The target is a GDSL-type esterase/lipase family protein from Parabacteroides.

Target sequence: VRNHPPKAVILGNSITHYWGGEPEHRNKNGRETWEKVMRPAGFQNLGCGWDRIENVLWRVYHGELDGYKAGKVVLMIGTNNCGLNSDRDIVEGLRFLLSVIRQRQPEASVKVIGILPRRNQEQWVRNINFDIKEMVETEGYEFANPGTALLLQDGKIDESLFIGDGLHPNNRGYELIAGEIASSNKSF

Starting minibinder: MPSPAERERVKRRVRQIMRFFLDVFVERYGLSEEEVEEVVEEVLRETDSVDLLEIVEEIMARLEERSQ

Predicted structure:
């Protein structure tokens, strides 16, 4: 029950929902880290299982960012578009989604988190994150790519930081990325 | 006034965006792909705007009406 506007919100898919979303998912990845880092930073978790960019857009058009003012909006989405859309279409879909977010939360800082690496798609993630970063910063938003901490030196994911699917981080994985996701690097 | 070329560029962008979101509209609104595309082209034919956000919001409003 939300009786007070959230200081910050994070929009995403199952990676966000499993981290500390409500209702609590049975796959409780990283709840300890959510409670230690994200909740004290004022985040409300708006992750929704297996969403693609278009599902987030639908939710935004149907009230998820309406009726309150957040100080921050963090967006971490796009991994579930892998193999379904060209990289160009993914980047342009994100650009449009960000414009809708800005319209509904014009006073919030907006931060985009690069798509986290996943098993057998590490190069795709690296490539598309380069393009996402360029778009995000050109549009005037903050970009962070904490997922690089989830890789071994050879560029493959560190399997010890993920659950068995090589896509969802475990609690240690969330520990490595949470601070950068939660932080804001705004200067005056 | 926007040039004819600018208007066509915007229309192409709207179609690209709406094609990207097509599956969610079919699933969530219970509309066929043809119904969604019909609304898109109807709005594009009628609009004088070159503001991408404004055009897509009009499309969304009409899709909502059709789904009810």
């Amino acid at each position: 029950v939300r009786n007070h506007p959230p200081k910050a919100v994070i929009l995403g898919n199952s990676i966000t929902h499993y981290w500390g979303g409500e209702p609590e998912h049975r796959n409780k990845n990283g709840r300890e880290t959510w409670e230690k880092v994200m909740r004290p930073a004022g985040f409300q978790n708006l992750g929704c299982g297996w969403d693609r960019i278009e599902n987030v857009l639908w939710r935004v058009y149907h009230g998820e960012l309406d009726g309150y003012k957040a100080g921050k909006v963090v967006l971490m989405i796009g991994t579930n578009n892998c193999g379904l859309n060209s990289d160009r279409d993914i980047v342009e879909g994100l650009r449009f989604l960000l414009s809708v977010i800005r319209q509904r939360q014009p006073e919030a800082s907006v931060k985009v988190i690069g798509i986290l690496p996943r098993r057998n798609q590490e190069q795709w993630v690296r490539n598309i994150n380069f393009d996402i970063k360029e778009m995000v910063e050109t549009e005037g938003y903050e970009f962070a790519n904490p997922g690089t901490a989830l890789l071994l030196q050879d560029g493959k994911i560190d399997e010890s930081l993920f659950i068995g699917d090589g896509l969802h981080p475990n609690n240690r994985g969330y520990e490595l990325i949470a601070g950068e996701i939660a932080s804001s690097n705004k200067s005056f | 006034m926007p040039s004819p070329a600018e208007r066509e560029r915007v229309k192409r962008r709207v179609r690209q965006i709406m094609r990207f979101f097509l599956d969610v509209f079919v699933e969530r609104y219970g509309l066929s792909e043809e119904e969604v595309e019909e609304v898109v082209e109807e709005v594009l034919r009628e609009t004088d705007s070159v503001d991408l956000l404004e055009i897509v919001e009009e499309i969304m409003a009409r899709l909502e009406e059709r789904s009810q």

All structures and outcomes here come from computation, and no affinity has been measured.

The first variant pairs I17F, in the binder's first helix, with L52V, in its third. Both original residues rest against the target's Phe96. The predicted effect is highly unfavorable for binding. The model cannot place the binder reliably, so the new contacts are unknown. Enlarging one side chain while shrinking the other may spoil the fit, but neither swap can be blamed alone.

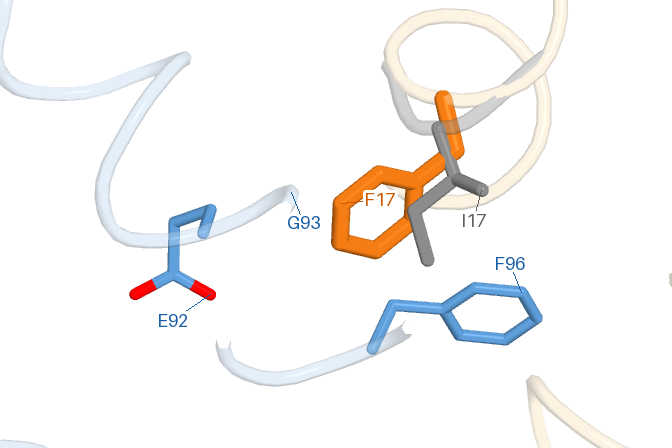
I17F beside target Glu92, Gly93 and Phe96, with the old side chain gray, the new one orange and target residues blue. The close-ups each come from a single predicted structure, whose polar contacts are dashed; some don't hold up in repeat predictions, and the text doesn't count them.

Next is V24Y, at a first-helix valine that touches the target's Glu54 and Trp58. The variant is predicted to fall far short of the parent sequence, the best design so far. Tyrosine keeps those neighbors and reaches target Asn55, but binder Phe20 loses Glu54, and binder Gln16 and Tyr29 lose their hydrogen bonds. The large ring probably nudges the helix out of position.

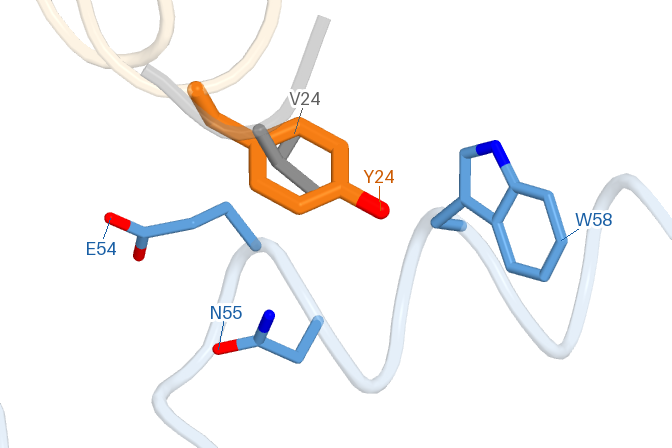
V24Y with target Glu54, Asn55 and Trp58.

Y29H and E57V come together. Binder Tyr29 hydrogen-bonds to target His62, while Glu57, in the third helix, lies against target Tyr61, hydrogen-bonds to Gln103 and forms a salt bridge with Arg104. Of the two designs, the parent sequence is by far the better predicted binder. No dependable complex emerges. Valine can make neither of the glutamate's polar bonds, though the histidine may also contribute.

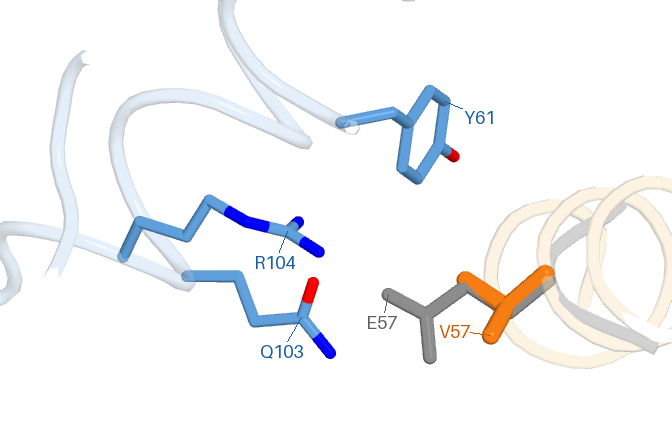
E57V, overlaid on the earlier design's pose, with target Tyr61, Gln103 and Arg104.

E57I changes only that glutamate, the partner of target Tyr61, Gln103 and Arg104. When it is modeled, the complex is greatly destabilized. The binder's placement is again uncertain, suggesting that a branched hydrocarbon is a poor substitute for a carboxylate facing polar and positively charged groups.

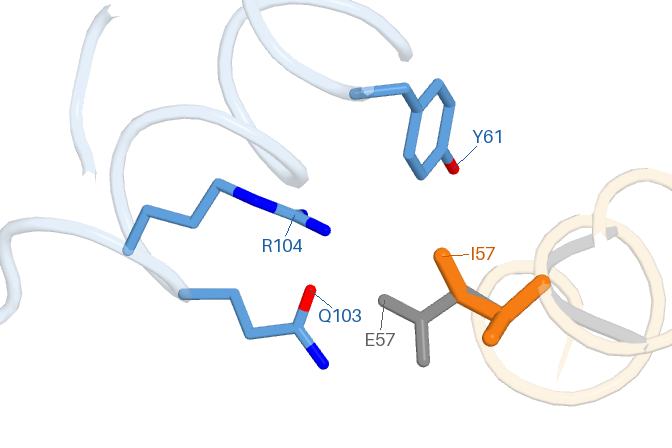
E57I, overlaid on the earlier design's pose, with target Tyr61, Gln103 and Arg104.

R28T replaces a first-helix arginine that lies against the target's Trp58. With this swap, the predicted complex is weaker. Threonine still touches the ring and binder Met60 now reaches it too, while Tyr29 loses its hydrogen bond. Arginine's long chain and flat, positive tip may suit the aromatic face better.

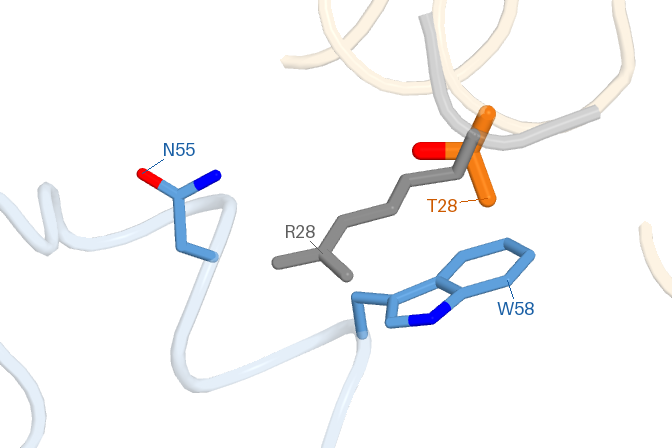
R28T with target Asn55 and Trp58.

L52F alters the third-helix leucine that touches target Phe96. The prediction is that it weakens binding. The new ring still meets Phe96, binder Ile17 gains contact with target Glu92, and binder Glu57 hydrogen-bonds to target Tyr61. These added contacts do not explain the decline.

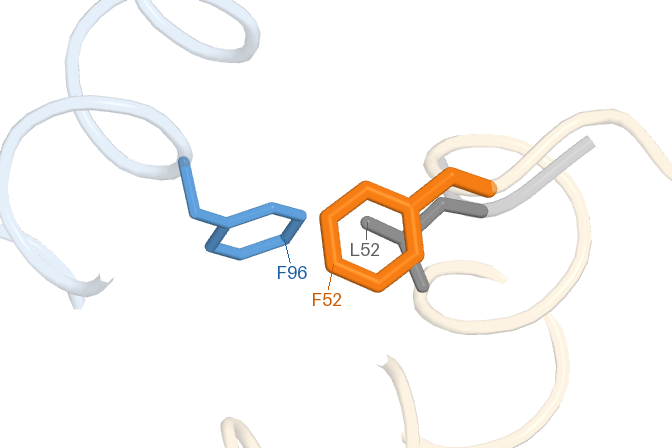
L52F with target Phe96.

I17K changes the first-helix isoleucine beside target Phe96. The computed effect on binding is strongly unfavorable. Lysine keeps that contact and adds a salt bridge to target Glu92. A likely explanation is that bringing a charge into this hydrophobic patch costs more than the bridge repays.

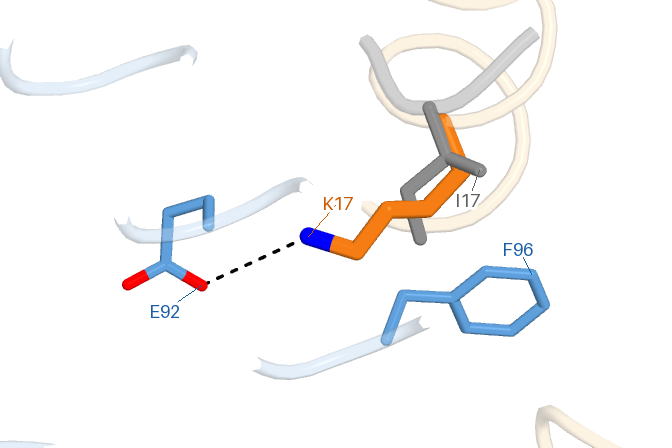
I17K with target Glu92 and Phe96.

Another variant combines R28Y with L53A. Binder Arg28 leans on target Trp58, and Leu53, in the third helix, touches target Phe96, Val100 and Gln103. In the model, this binder underperforms the parent sequence. Tyrosine retains Trp58 and hydrogen-bonds to target Asn55, while alanine only grazes Tyr61, Phe96 and Gln103 on the target. Among other shifts, binder Asp23 forms a salt bridge with target Arg52 but nears the like-charged Glu54. Lost leucine packing is a plausible cause, though the swaps cannot be separated.

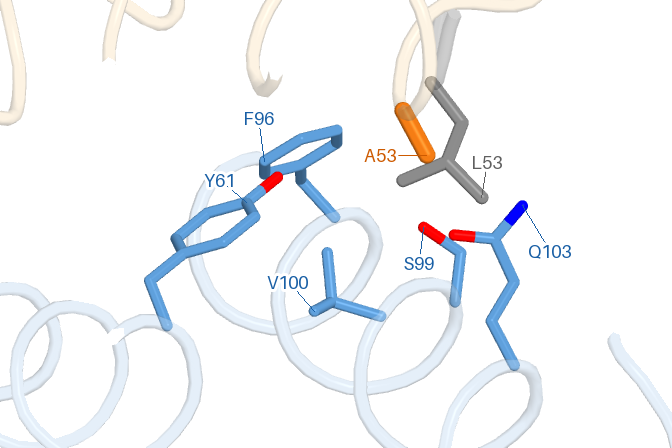
L53A with target Tyr61, Phe96, Ser99, Val100 and Gln103.

Q16S is paired with L53A. Gln16, in the binder's first helix, hydrogen-bonds to target Asp89, and Leu53 covers target Phe96, Val100 and Gln103. Between this variant and the parent sequence, the prediction favors the parent. Serine makes no lasting contact, and alanine again hardly reaches the target. Either shortened side chain could account for the loss.

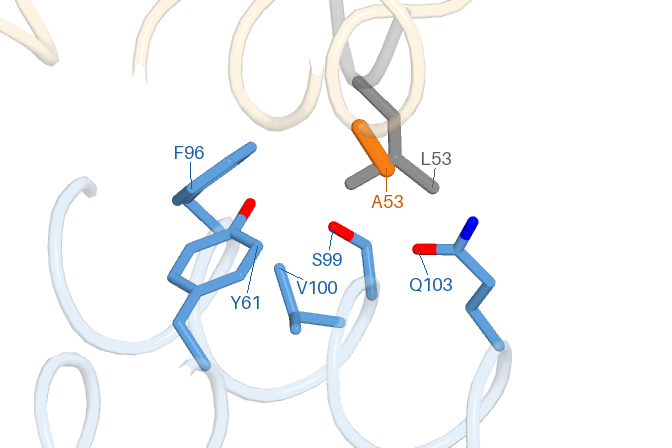
L53A with target Tyr61, Phe96, Ser99, Val100 and Gln103.

I17V takes one carbon from the isoleucine next to target Phe96. The modeled complex is about as stable as before, and the parent sequence stays. Valine preserves the contact, although binder Gln16 and Tyr29 lose their hydrogen bonds. A compact hydrophobic residue seems sufficient here, and those bonds appear dispensable.

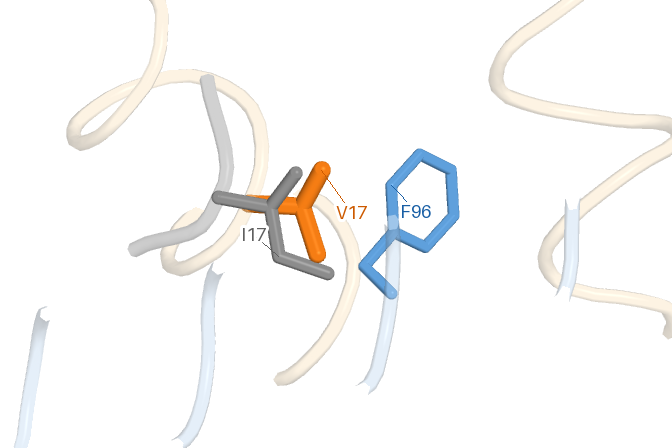
I17V with target Phe96.

Q16F replaces the glutamine that hydrogen-bonds to target Asp89. Once it is introduced, the predicted complex is tighter, and this variant becomes the parent sequence. Phenylalanine lies against the target's Asp89 and Glu92, while binder Tyr29 loses its hydrogen bond. Even acidic side chains have nonpolar stems, and covering them may be worth more than the glutamine's bond.

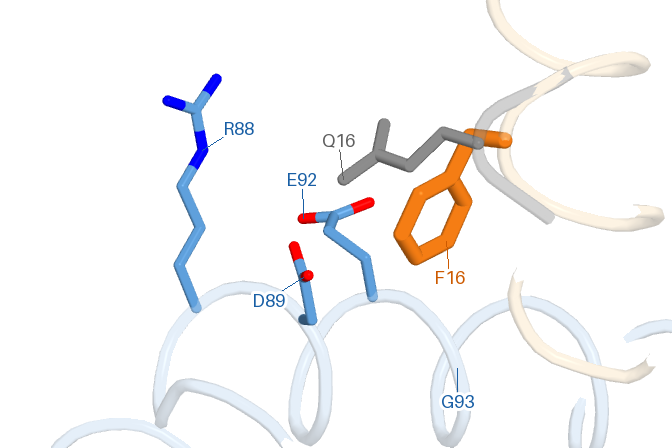
Q16F with target Arg88, Asp89, Glu92 and Gly93.

R28D reverses the charge of the binder residue lying against target Trp58. The expectation from the model is that it weakens binding. Aspartate scarcely reaches the ring, and although binder Met60 gains contact there, Leu53 loses touch with target Ser99. As with threonine, a short side chain probably covers the tryptophan less well than arginine does.

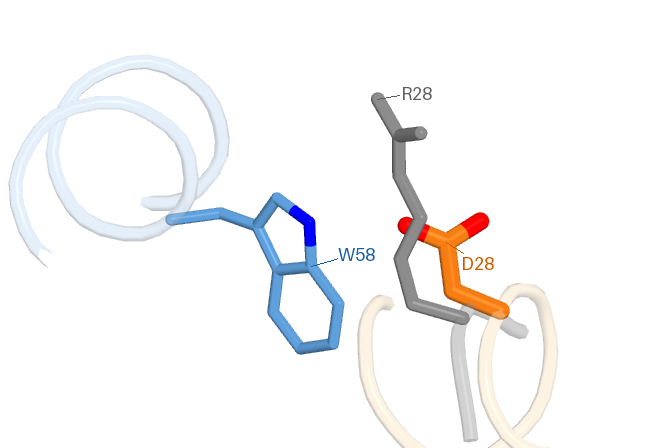
R28D with target Trp58.

F20N changes a first-helix phenylalanine nestled among the target's Ile53, Glu54, Asn85, Asp89 and Gly93. Its predicted effect is very unfavorable for binding. The model finds no trustworthy arrangement of the two proteins. The ring likely acts as an anchor, filling a space that small, polar asparagine cannot.

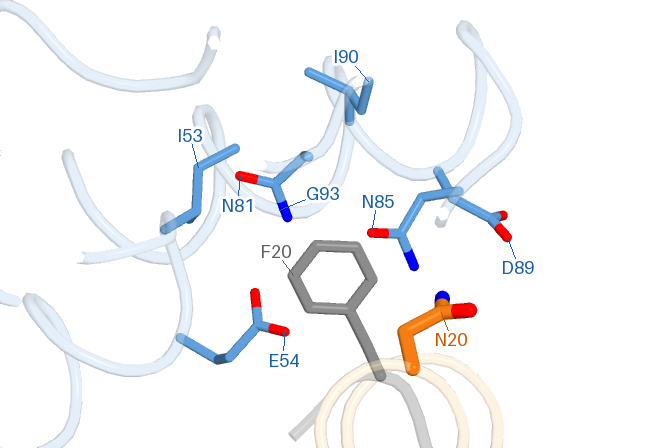
F20N with target Ile53, Glu54, Asn81, Asn85, Asp89, Ile90 and Gly93.

E57K puts a positive charge in place of the glutamate that meets target Tyr61 and pairs with Arg104. The variant is predicted to underperform the parent sequence. Lysine holds no consistent contact with the target. Like isoleucine, it lacks the negative charge that complements Arg104, which probably explains why both fare worse.

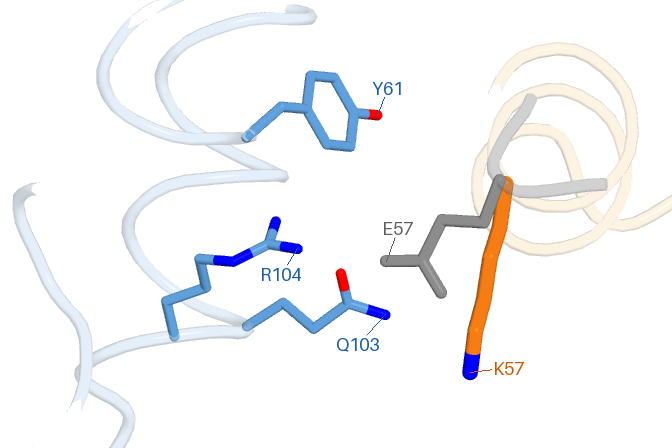
E57K with target Tyr61, Gln103 and Arg104.

L52F returns, now in a binder carrying Phe16, again replacing the leucine against target Phe96. Of the two, the parent sequence is predicted to bind far better. The ring keeps its contact, but neighboring binder Leu53 loses target Val100. Declines in both backgrounds suggest that phenylalanine is too bulky here.

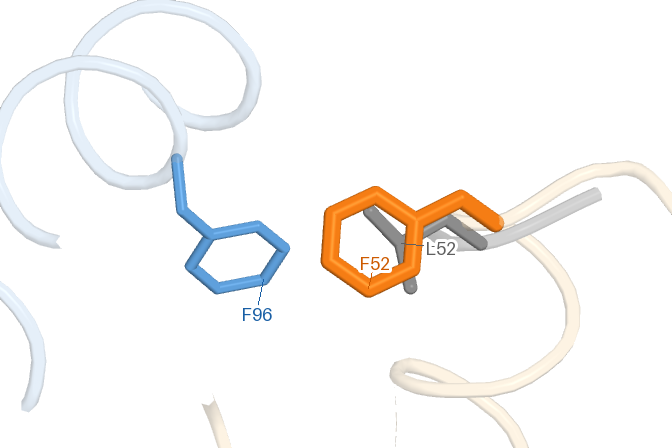
L52F with target Phe96.

I17V is now combined with M60V. Binder Ile17 touches target Phe96, and Met60, in the third helix, touches target Tyr61. When the pair is modeled, the complex is stabilized, and both swaps are kept. Each valine retains its predecessor's partner, binder Phe20 gains target Ile90, and binder Tyr29 recovers its hydrogen bond to target His62. Smaller side chains may let the helices settle more snugly. I17V alone made little difference earlier, but that was without Phe16, and M60V is never tested alone, so the credit belongs to the pair.

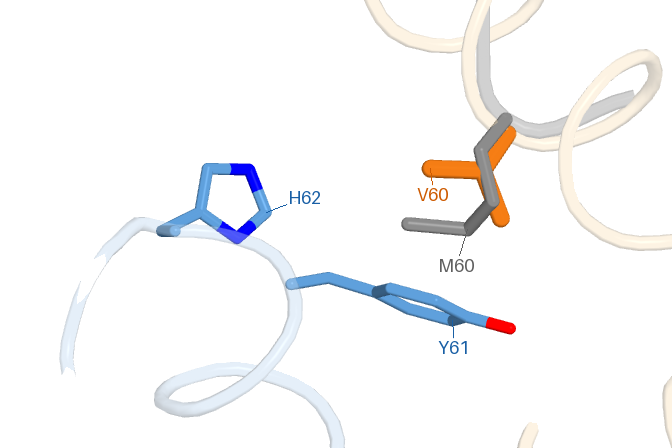
M60V with target Tyr61 and His62.

This last variant, carrying Q16F, I17V and M60V, is the best overall. Its interface is modeled with confidence, and it is predicted to bind far better than the starting design.

Final sequence: MPSPAERERVKRRVRFVMRFFLDVFVERYGLSEEEVEEVVEEVLRETDSVDLLEIVEEIVARLEERSQ

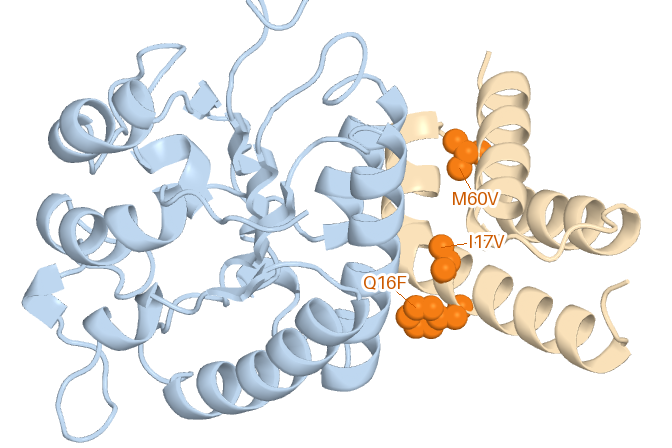
The final complex, with the target pale blue, the binder pale orange and side chains that differ from the start as orange spheres.

For this target, the predictions favor two binder helices presenting well-fitted hydrophobic side chains to a mostly helical surface. On the first helix, they favor Phe20 as an anchor near target Ile53, Ile90 and Gly93, and Phe16 across target Asp89 and Glu92. Target Phe96 is surrounded by binder positions 17, 21, 52, 53 and 56. Valine or isoleucine suits position 17, and leucine suits 52 and probably 53, although 53 is changed only in pairs. Phe21 and Val56 are untested.

Near target Trp58, the predictions favor a small residue such as Val24 and the long side chain of Arg28. On the third helix, they favor Glu57 opposite target Arg104, with Val60 beside target Tyr61 when Val17 is also present. Binder Tyr29's hydrogen bond to target His62 appears optional.

The changes to avoid, by these predictions, are large rings at binder positions 24 and 52, lysine at 17, short replacements at 20 or 28, and loss of the acid at 57. An extra contact or salt bridge is not enough if the side chain fits its surroundings poorly.